# Antibody substitutions against a helix-turn-helix regulator

A lysine in one helix of the target, a helix-turn-helix transcriptional regulator from Erysipelotrichaceae, lies where the heavy and light CDR3 loops of an antibody Fv meet. Everything said here about binding derives from computed structures, with nothing measured.

Target: MKSPQNVVKGETMNPHEIGVTLRKLRGIRTIKTVAQALGVTESAVANWENGIRIPRDEMKKRIAEYYGVKAGEIFFEE

Starting Fv: VH: EVQLVESGGGLVQPGGSLRLSCAASEFDFSKKFYSWVRQAPGKGLEWVSVIMHKDNTNYADSVKGRFTISRDSSKNTLYLQMNSLRAEDTAVYYCARDRILNYFDYWGQGTLVTVSS VL: DIQMTQPPSPLFASVGDRVTITCRASQSIRRFLAWYQQKPGKAPKLLIYKASSLQSGVPSRFSGSGSETEFTLTISSLQPDDFATYYCQQYYGPGITFGQGTKVEIK

Here is the predicted structure of the unmutated complex.
């Protein structure tokens, strides 16, 4: 188990940290709205936000584009 | 370097309305995230609202339904429309650049709002 | 709501002192914690984000540590410019909260 102080730059972020970021980016929108916009199920969005699954690399780019941020700001350690 | 300048503060009666402005000196303004954060006199800091990409927003529970954050990208200006004001809304209001995770790397100098009979 | 607790103010110190300021979260916030410095009549200034990352332009005498629920801001050798109030802030949940502040005053 890594401590927060041992994080490696460029490494994929912890799934729960990704999930928190995705939930914040969703704002007042519903999971349904985001799922429809991304062409995925509501369960997929919920699983990402709850830290159960990490989106695949292709989907990372689409998510970042949808939310208007860089993929690195969501998915990778700086 | 980012400069943010708030304006529009003043004295208002309970139940009144006020609109705050924040002029930003940042390129690519429409793609950046901005928040309002307030500080009651002699008290700590309280986050109020954020505006994100394509003007998606979020609000603190204490202001939901009363405050509206917006922006005009042609003027590089952020707004906070405050309705149904209460005495507890009295504070210095700061606009801040939000680093997408709701921590704030640049702040304006603030504008004072006083809600008093 | 995630409550952030800082020790009672003020904290008295002299130039050259090693100063530590603690911050406790009411539940785990992982490392989603920022530190700000604020001087009277001025806006807050970001010092530390992600618990331990130093903001660009902040002097290296400032450092942050901790995770989960216990966090520390350290000033390795206090300078005259460092007498100020320091706030911690969690940004783990959708609701953002700050500690009540710790004022560092001249001894």
């Amino acid at each position: 188990m890594k401590s927060p102080q041992n994080v490696v730059k460029g490494e994929t972020m912890n799934p729960h940290e990704i999930g928190v970021t995705l939930r914040k980016l969703r704002g007042i929108r519903t999971i349904k709205t985001v799922a429809q916009a991304l062409g995925v199920t509501e369960s997929a969005v919920a699983n990402w936000e709850n830290g159960i699954r990490i989106p695949r690399d292709e989907m990372k780019k689409r998510i970042a584009e949808y939310y208007g941020v860089k993929a690195g700001e969501i998915f990778f350690e700086e | 370097e980012v400069q943010l300048v708030e304006s529009g503060g003043g004295l208002v009666q309970p139940g009144g309305s006020l609109r705050l402005s924040c002029a930003a000196s940042e390129f690519d303004f429409s793609k950046k995230f901005y928040s309002w954060v307030r500080q009651a006199p002699g008290k700590g800091l309280e986050w109020v609202s954020v505006i994100m990409h394509k003007d998606n927003t979020n609000y603190a529970d204490s202001v939901k339904g009363r405050f509206t954050i917006s922006r005009d990208s042609s003027k590089n200006t952020l707004y906070l429309q405050m309705n149904s004001l209460r005495a507890e809304d009295t504070a210095v209001y700061y606009c801040a650049r939000d680093r997408i995770l709701n921590y704030f790397d640049y702040w304006g100098q603030g504008t004072l709002v006083t809600v008093s009979s | 709501d995630i409550q952030m607790t800082q020790p009672p103010s003020p904290l008295f110190a002299s130039v050259g002192d090693r100063v530590t300021i603690t911050c406790r979260a009411s539940q785990s916030i992982r490392r989603f914690l920022a530190w700000y410095q604020q001087k009277p009549g001025k806006a807050p200034k970001l010092l530390i984000y992600k618990a331990s990352s130093l903001q660009s332009g902040v002097p290296s005498r400032f450092s942050g540590s901790g995770s989960e629920t216990e966090f520390t801001l350290t000033i390795s050798s206090l300078q005259p410019d460092d007498f100020a109030t320091y706030y911690c802030q969690q940004y783990y949940g959708p609701g953002i909260t700050f500690g009540q502040g710790t004022k560092v005053e001249i001894k």

Numbering is sequential along each chain. Antibody residues are marked heavy or light, and unmarked residues belong to the target. That lysine, K24, is flanked by nonpolar surface at V20, L25 and V69, with acidic E17 and E77 facing the light chain.

## Light F32M

Light F32, in CDR1, packs against E17 and V20. With methionine, computed binding holds level, and the starting Fv remains the working design. Methionine keeps the E17 contact but loses V20, suggesting that another large nonpolar side chain can serve.

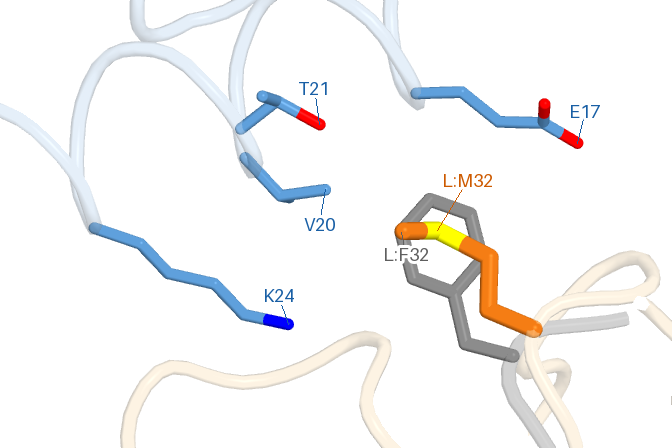
Light F32M near E17, V20 and K24, with the old side chain gray, the new one orange and target residues blue. In every panel, a dashed line is a polar contact in that particular model; the discussion ignores those that don't recur across predictions.

## Heavy H53M/N56K and light Y49L

In CDR2, heavy H53 rests on Y67 and G68, while heavy N56 hydrogen-bonds to the L25 and R26 backbone and touches R29. Framework light Y49 grazes E78. Computed binding goes down. The pose shifts and the new lysine lies near R29, so charge repulsion may contribute.

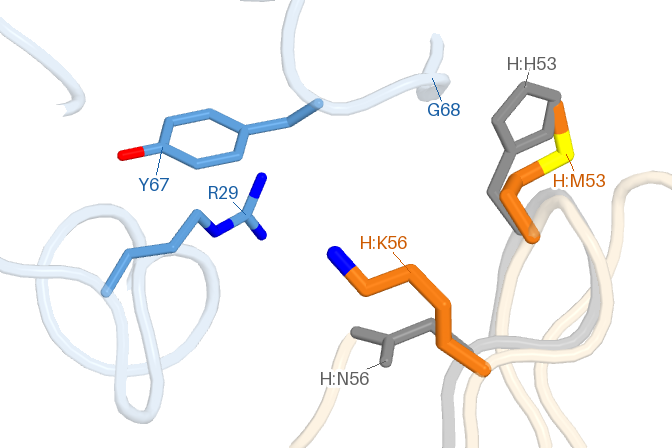
Heavy H53M/N56K near R29, Y67 and G68, with the old binder superimposed on the new pose.

## Light R31K/Y49N/Y92M

Light R31 forms salt bridges with E17 and E77, light Y49 borders E78, and light Y92 covers V20. Together the substitutions lower computed binding. Only the methionine still touches the target, lightly, and the lost bridges are one plausible cost.

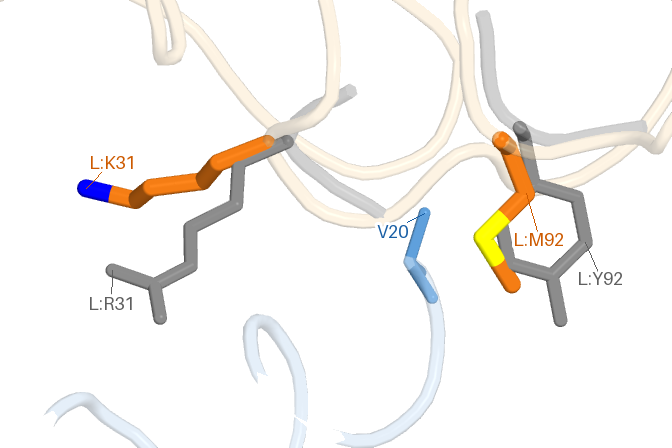
Light R31K/Y92M near V20, with the old binder superimposed on the new pose.

## Light Y49R/Y92F

Light Y49 skims E78, and light Y92, in CDR3, lies against V20. Computed binding is essentially unchanged, and neither substitution is kept. Arginine bridges to E78 without evident net benefit, while phenylalanine preserves the V20 packing.

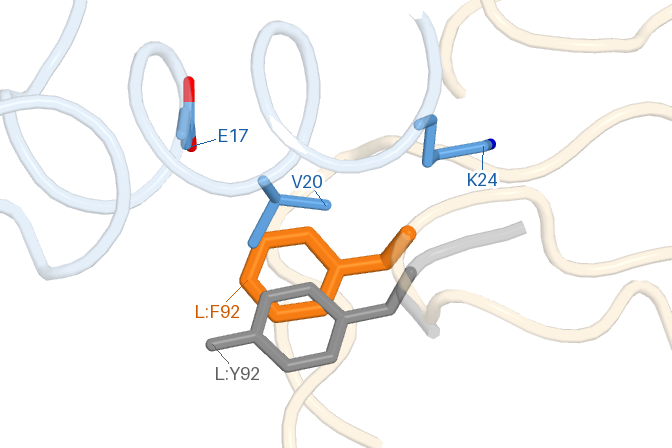
Light Y92F near E17, V20 and K24.

## Heavy I100K and light K50W/Y92A

Heavy I100, in CDR3, packs on V69 and E73, light K50 pairs with E77, and light Y92 meets V20. Computed binding goes down sharply. No reliable pose emerges, so the cause is uncertain, though the set adds a charge beside V69 and removes both a bridging lysine and a packing ring.

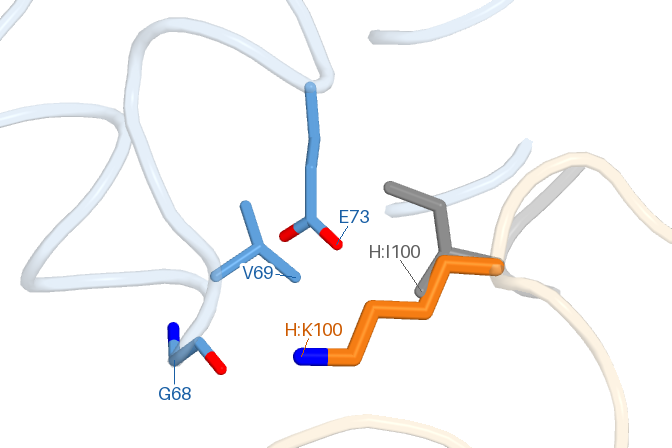
Heavy I100K near G68, V69 and E73, laid onto the earlier design's pose.

## Light R30L/G95T

Light R30 lies against H16 and E17, whereas light G95 has no steady contact. Computed binding goes up, and this becomes the working design. Leucine keeps the packing, and threonine stays off the target. Heavy N102 gains a hydrogen bond to K24 and light K50 a bridge to E17, as heavy L101 trades its K24 hydrogen bond for packing. The benefit may be indirect and cannot be assigned to either substitution.

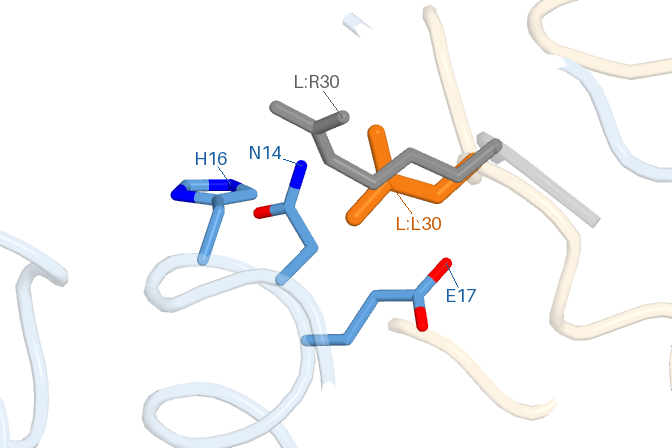
Light R30L near N14, H16 and E17.

## Heavy H53Y and light Y92T

Heavy H53 contacts Y67 and G68, while light Y92 packs on V20 and now hydrogen-bonds to H16. The pair leaves computed binding about level and is not retained. Tyrosine reproduces the histidine's contacts, but threonine only brushes V20 and K24. New hydrogen bonds from heavy N56 to the target backbone may compensate.

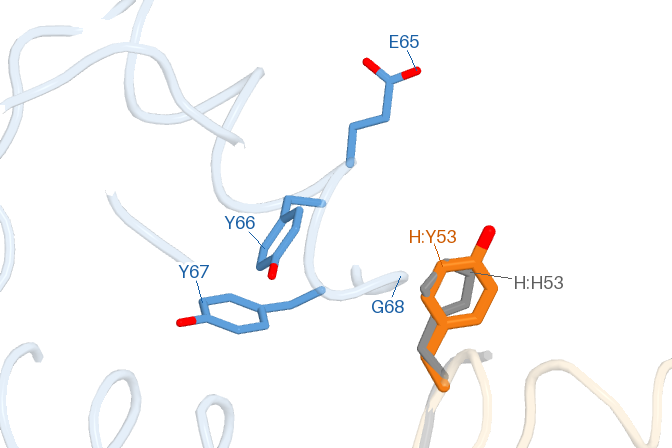
Heavy H53Y near Y66, Y67 and G68.

## Heavy H53D

Aspartate alone replaces the histidine resting on Y67 and G68. Computed binding goes up, and the substitution joins the working design. Heavy D53 forms a salt bridge with R29 and still touches Y67, while heavy K54 gains a hydrogen bond to the Y66 backbone. Charge pairing probably accounts for much of the gain.

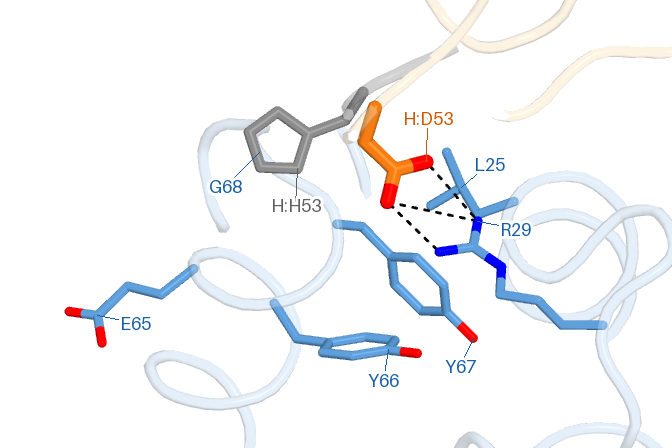
Heavy H53D near R29, Y66 and Y67.

## Heavy F33R and light L30Y/Y49K

Heavy F33, in CDR1, covers L25 and V69, light L30 touches E17, and light Y49 grazes E78. The result is a fall in computed binding. Tyrosine packs on H16 instead, and lysine hardly engages E78. Arginine barely reaches L25 and Y67, and may be a poor match for this nonpolar patch.

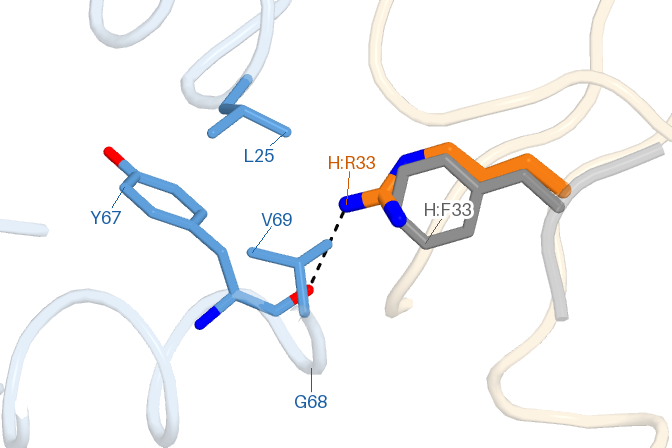
Heavy F33R near L25, Y67 and V69.

## Heavy D53L

Heavy D53 pairs with R29 and contacts Y67. Leucine here takes computed binding down. It touches only G68, and the heavy K54 bond to Y66 disappears, consistent with a role for the aspartate's charge.

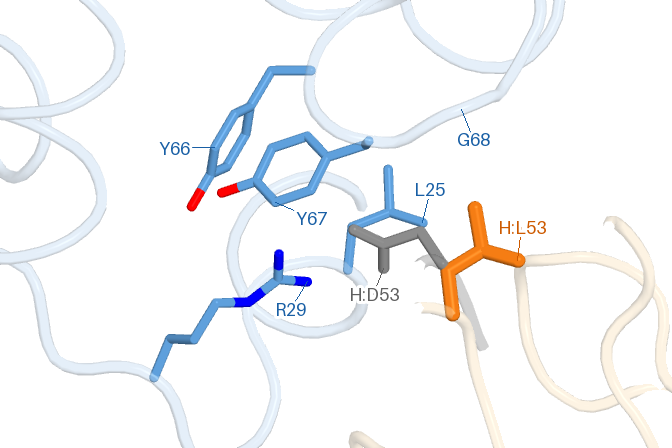
Heavy D53L near R29, Y67 and G68.

## Heavy F33I/L101P and light Y91F

Heavy F33 packs on L25 and V69, heavy L101 on T21, and the light Y91 backbone bonds to K24. Computed binding goes down. Phenylalanine keeps that bond and proline contacts T21 and K24, but isoleucine loses the target. Lost packing or a proline-constrained CDR3 could be responsible.

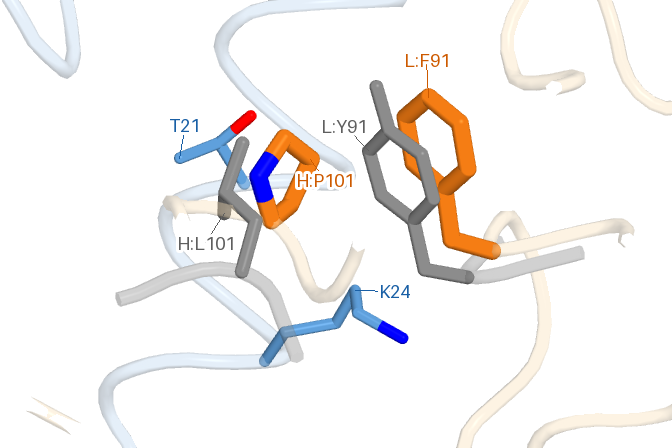
Heavy L101P and light Y91F near T21 and K24.

## Light F32A

The light F32 ring lies over E17 and V20. Trimming it to alanine produces a large drop in computed binding. Alanine reaches neither residue, despite new light Y92 contacts with H16 nearby. Since methionine was tolerated, bulk appears to matter more than aromaticity.

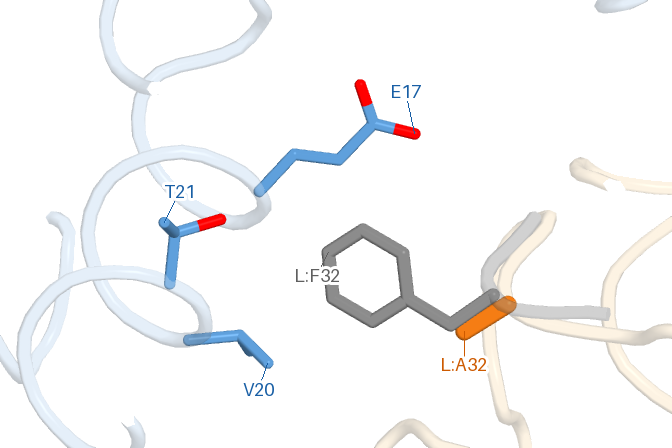
Light F32A near E17, V20 and T21.

## Heavy M52E

Heavy M52, in CDR2, lightly touches K24, L25 and G27. With glutamate, computed binding goes down steeply. The pose shifts, the new residue only grazes G27, and heavy F33, D53 and K54 each lose a contact. A carboxylate beside nonpolar L25 is probably costly to desolvate.

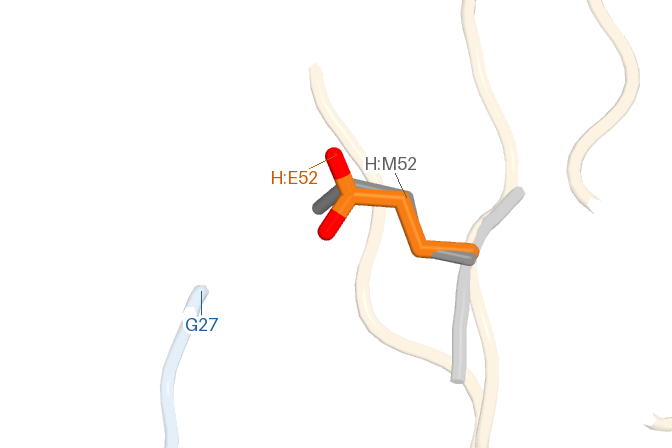
Heavy M52E near G27, with the old binder superimposed on the new pose.

## Light S28R/R31K/Y91E

Light S28 has no steady contact, light R31 bridges E17 and E77, and the light Y91 backbone bonds to K24. This combination reduces computed binding. Lysine keeps both bridges, glutamate keeps the backbone bond and arginine stays unengaged, so their own contacts do not explain the decline. Losses nearby, including heavy L101 packing on T21, may matter.

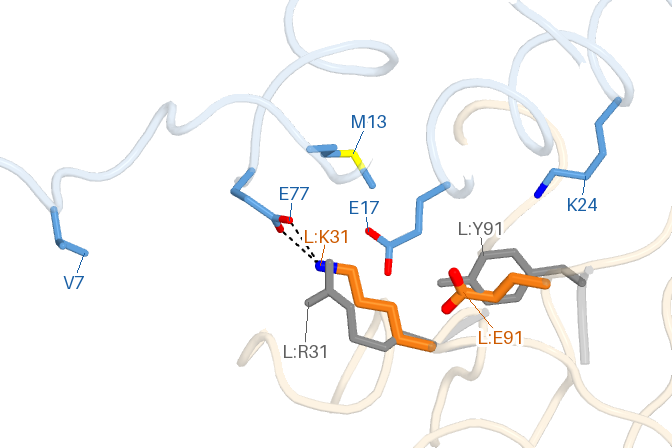
Light R31K/Y91E near E17, K24 and E77.

## Heavy D53E

Glutamate lengthens heavy D53, the partner of R29 and Y67, by one methylene. Down goes computed binding. The Y67 contact survives, but the salt bridge and the heavy K54 bond do not, suggesting that the charge must be precisely placed.

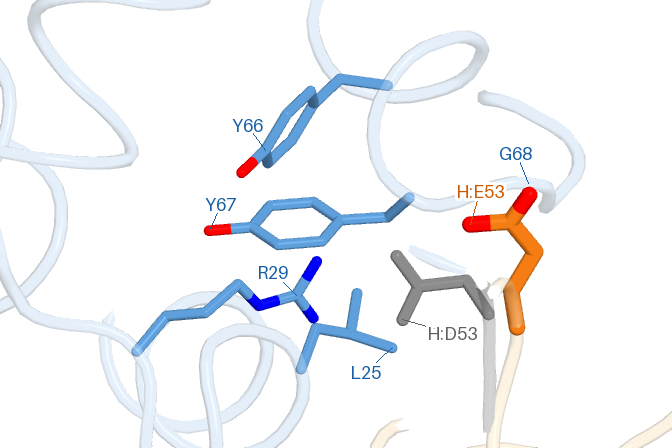
Heavy D53E near R29, Y66 and Y67.

## Heavy M52W/I100T/N102R

Heavy M52 skims K24, L25 and G27, heavy I100 packs on V69 and E73, and heavy N102 hydrogen-bonds to K24. Computed binding falls markedly. Threonine contacts L25 and V69 and bonds to E73, but arginine makes no steady contact. Tryptophan packs on G27 while neighboring CDR2 contacts vanish. Crowding there, or positive charge near K24, may contribute.

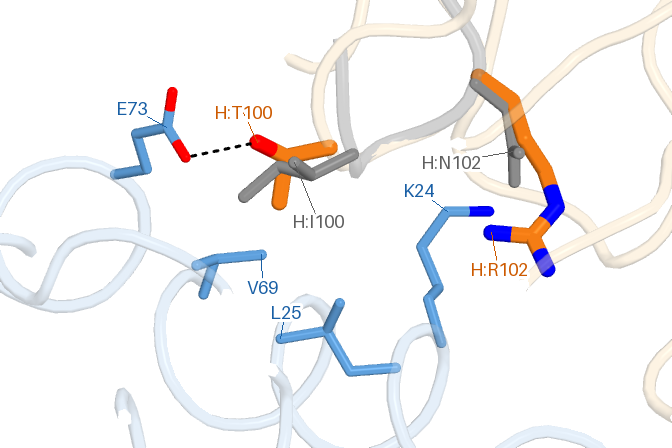
Heavy I100T/N102R near K24, L25, V69 and E73.

## Heavy I100F/N102W and light S52R

Heavy I100 meets V69 and E73, heavy N102 bonds to K24, and light S52, in CDR2, has no steady contact. Computed binding goes up, and all three substitutions are kept. Phenylalanine extends the packing to T21, tryptophan lies against K24, and arginine packs on P4 and bonds to its backbone. Heavy L101 also gains contacts with K24 and L25. The added packing plausibly outweighs losses at heavy F33, D53 and K54, though no substitution is isolated.

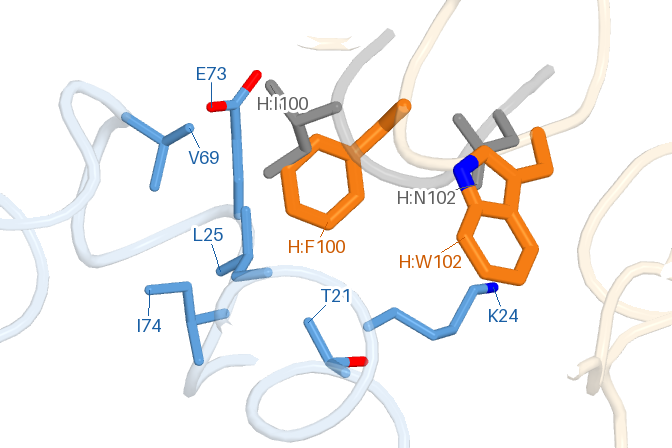
Heavy I100F/N102W near T21, K24, V69 and E73.

## What the predictions favor

The best design carries heavy H53D/I100F/N102W and light R30L/S52R/G95T. Its computed binding is far above that of the starting Fv, and its interface is confidently predicted.

Final Fv: VH: EVQLVESGGGLVQPGGSLRLSCAASEFDFSKKFYSWVRQAPGKGLEWVSVIMDKDNTNYADSVKGRFTISRDSSKNTLYLQMNSLRAEDTAVYYCARDRFLWYFDYWGQGTLVTVSS VL: DIQMTQPPSPLFASVGDRVTITCRASQSILRFLAWYQQKPGKAPKLLIYKARSLQSGVPSRFSGSGSETEFTLTISSLQPDDFATYYCQQYYGPTITFGQGTKVEIK

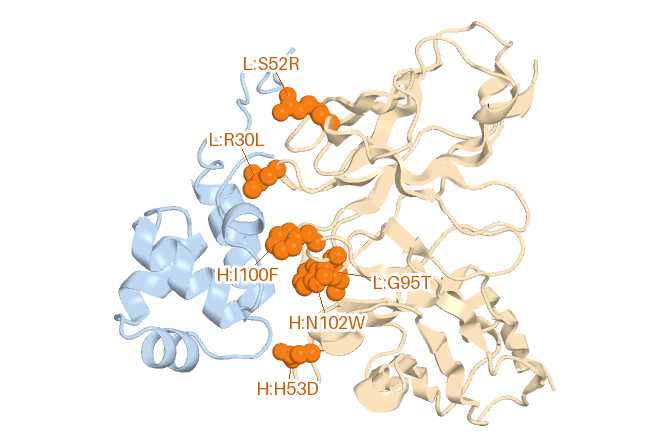
The final complex, with the target pale blue, the binder pale orange and side chains that differ from the start as orange spheres.

The predictions favor large nonpolar side chains at heavy 100 to 102, covering T21, K24, L25, V69 and E73, with backbone hydrogen bonds to K24 from heavy 101 and light 91. Light 32 needs bulk beside E17 and V20, and methionine suits heavy 52 next to L25. Basic residues at light 31 and 50 complement the acidic patch of E17 and E77. Aspartate is the preferred residue tested at heavy 53, although its R29 bridge is not among the final model's main contacts.

The clearest substitutions to avoid, each tested alone, are alanine at light 32, glutamate at heavy 52, and leucine or glutamate in place of heavy D53. Combined substitutions give weaker evidence against positive charge at heavy 33, 56, 100 and 102.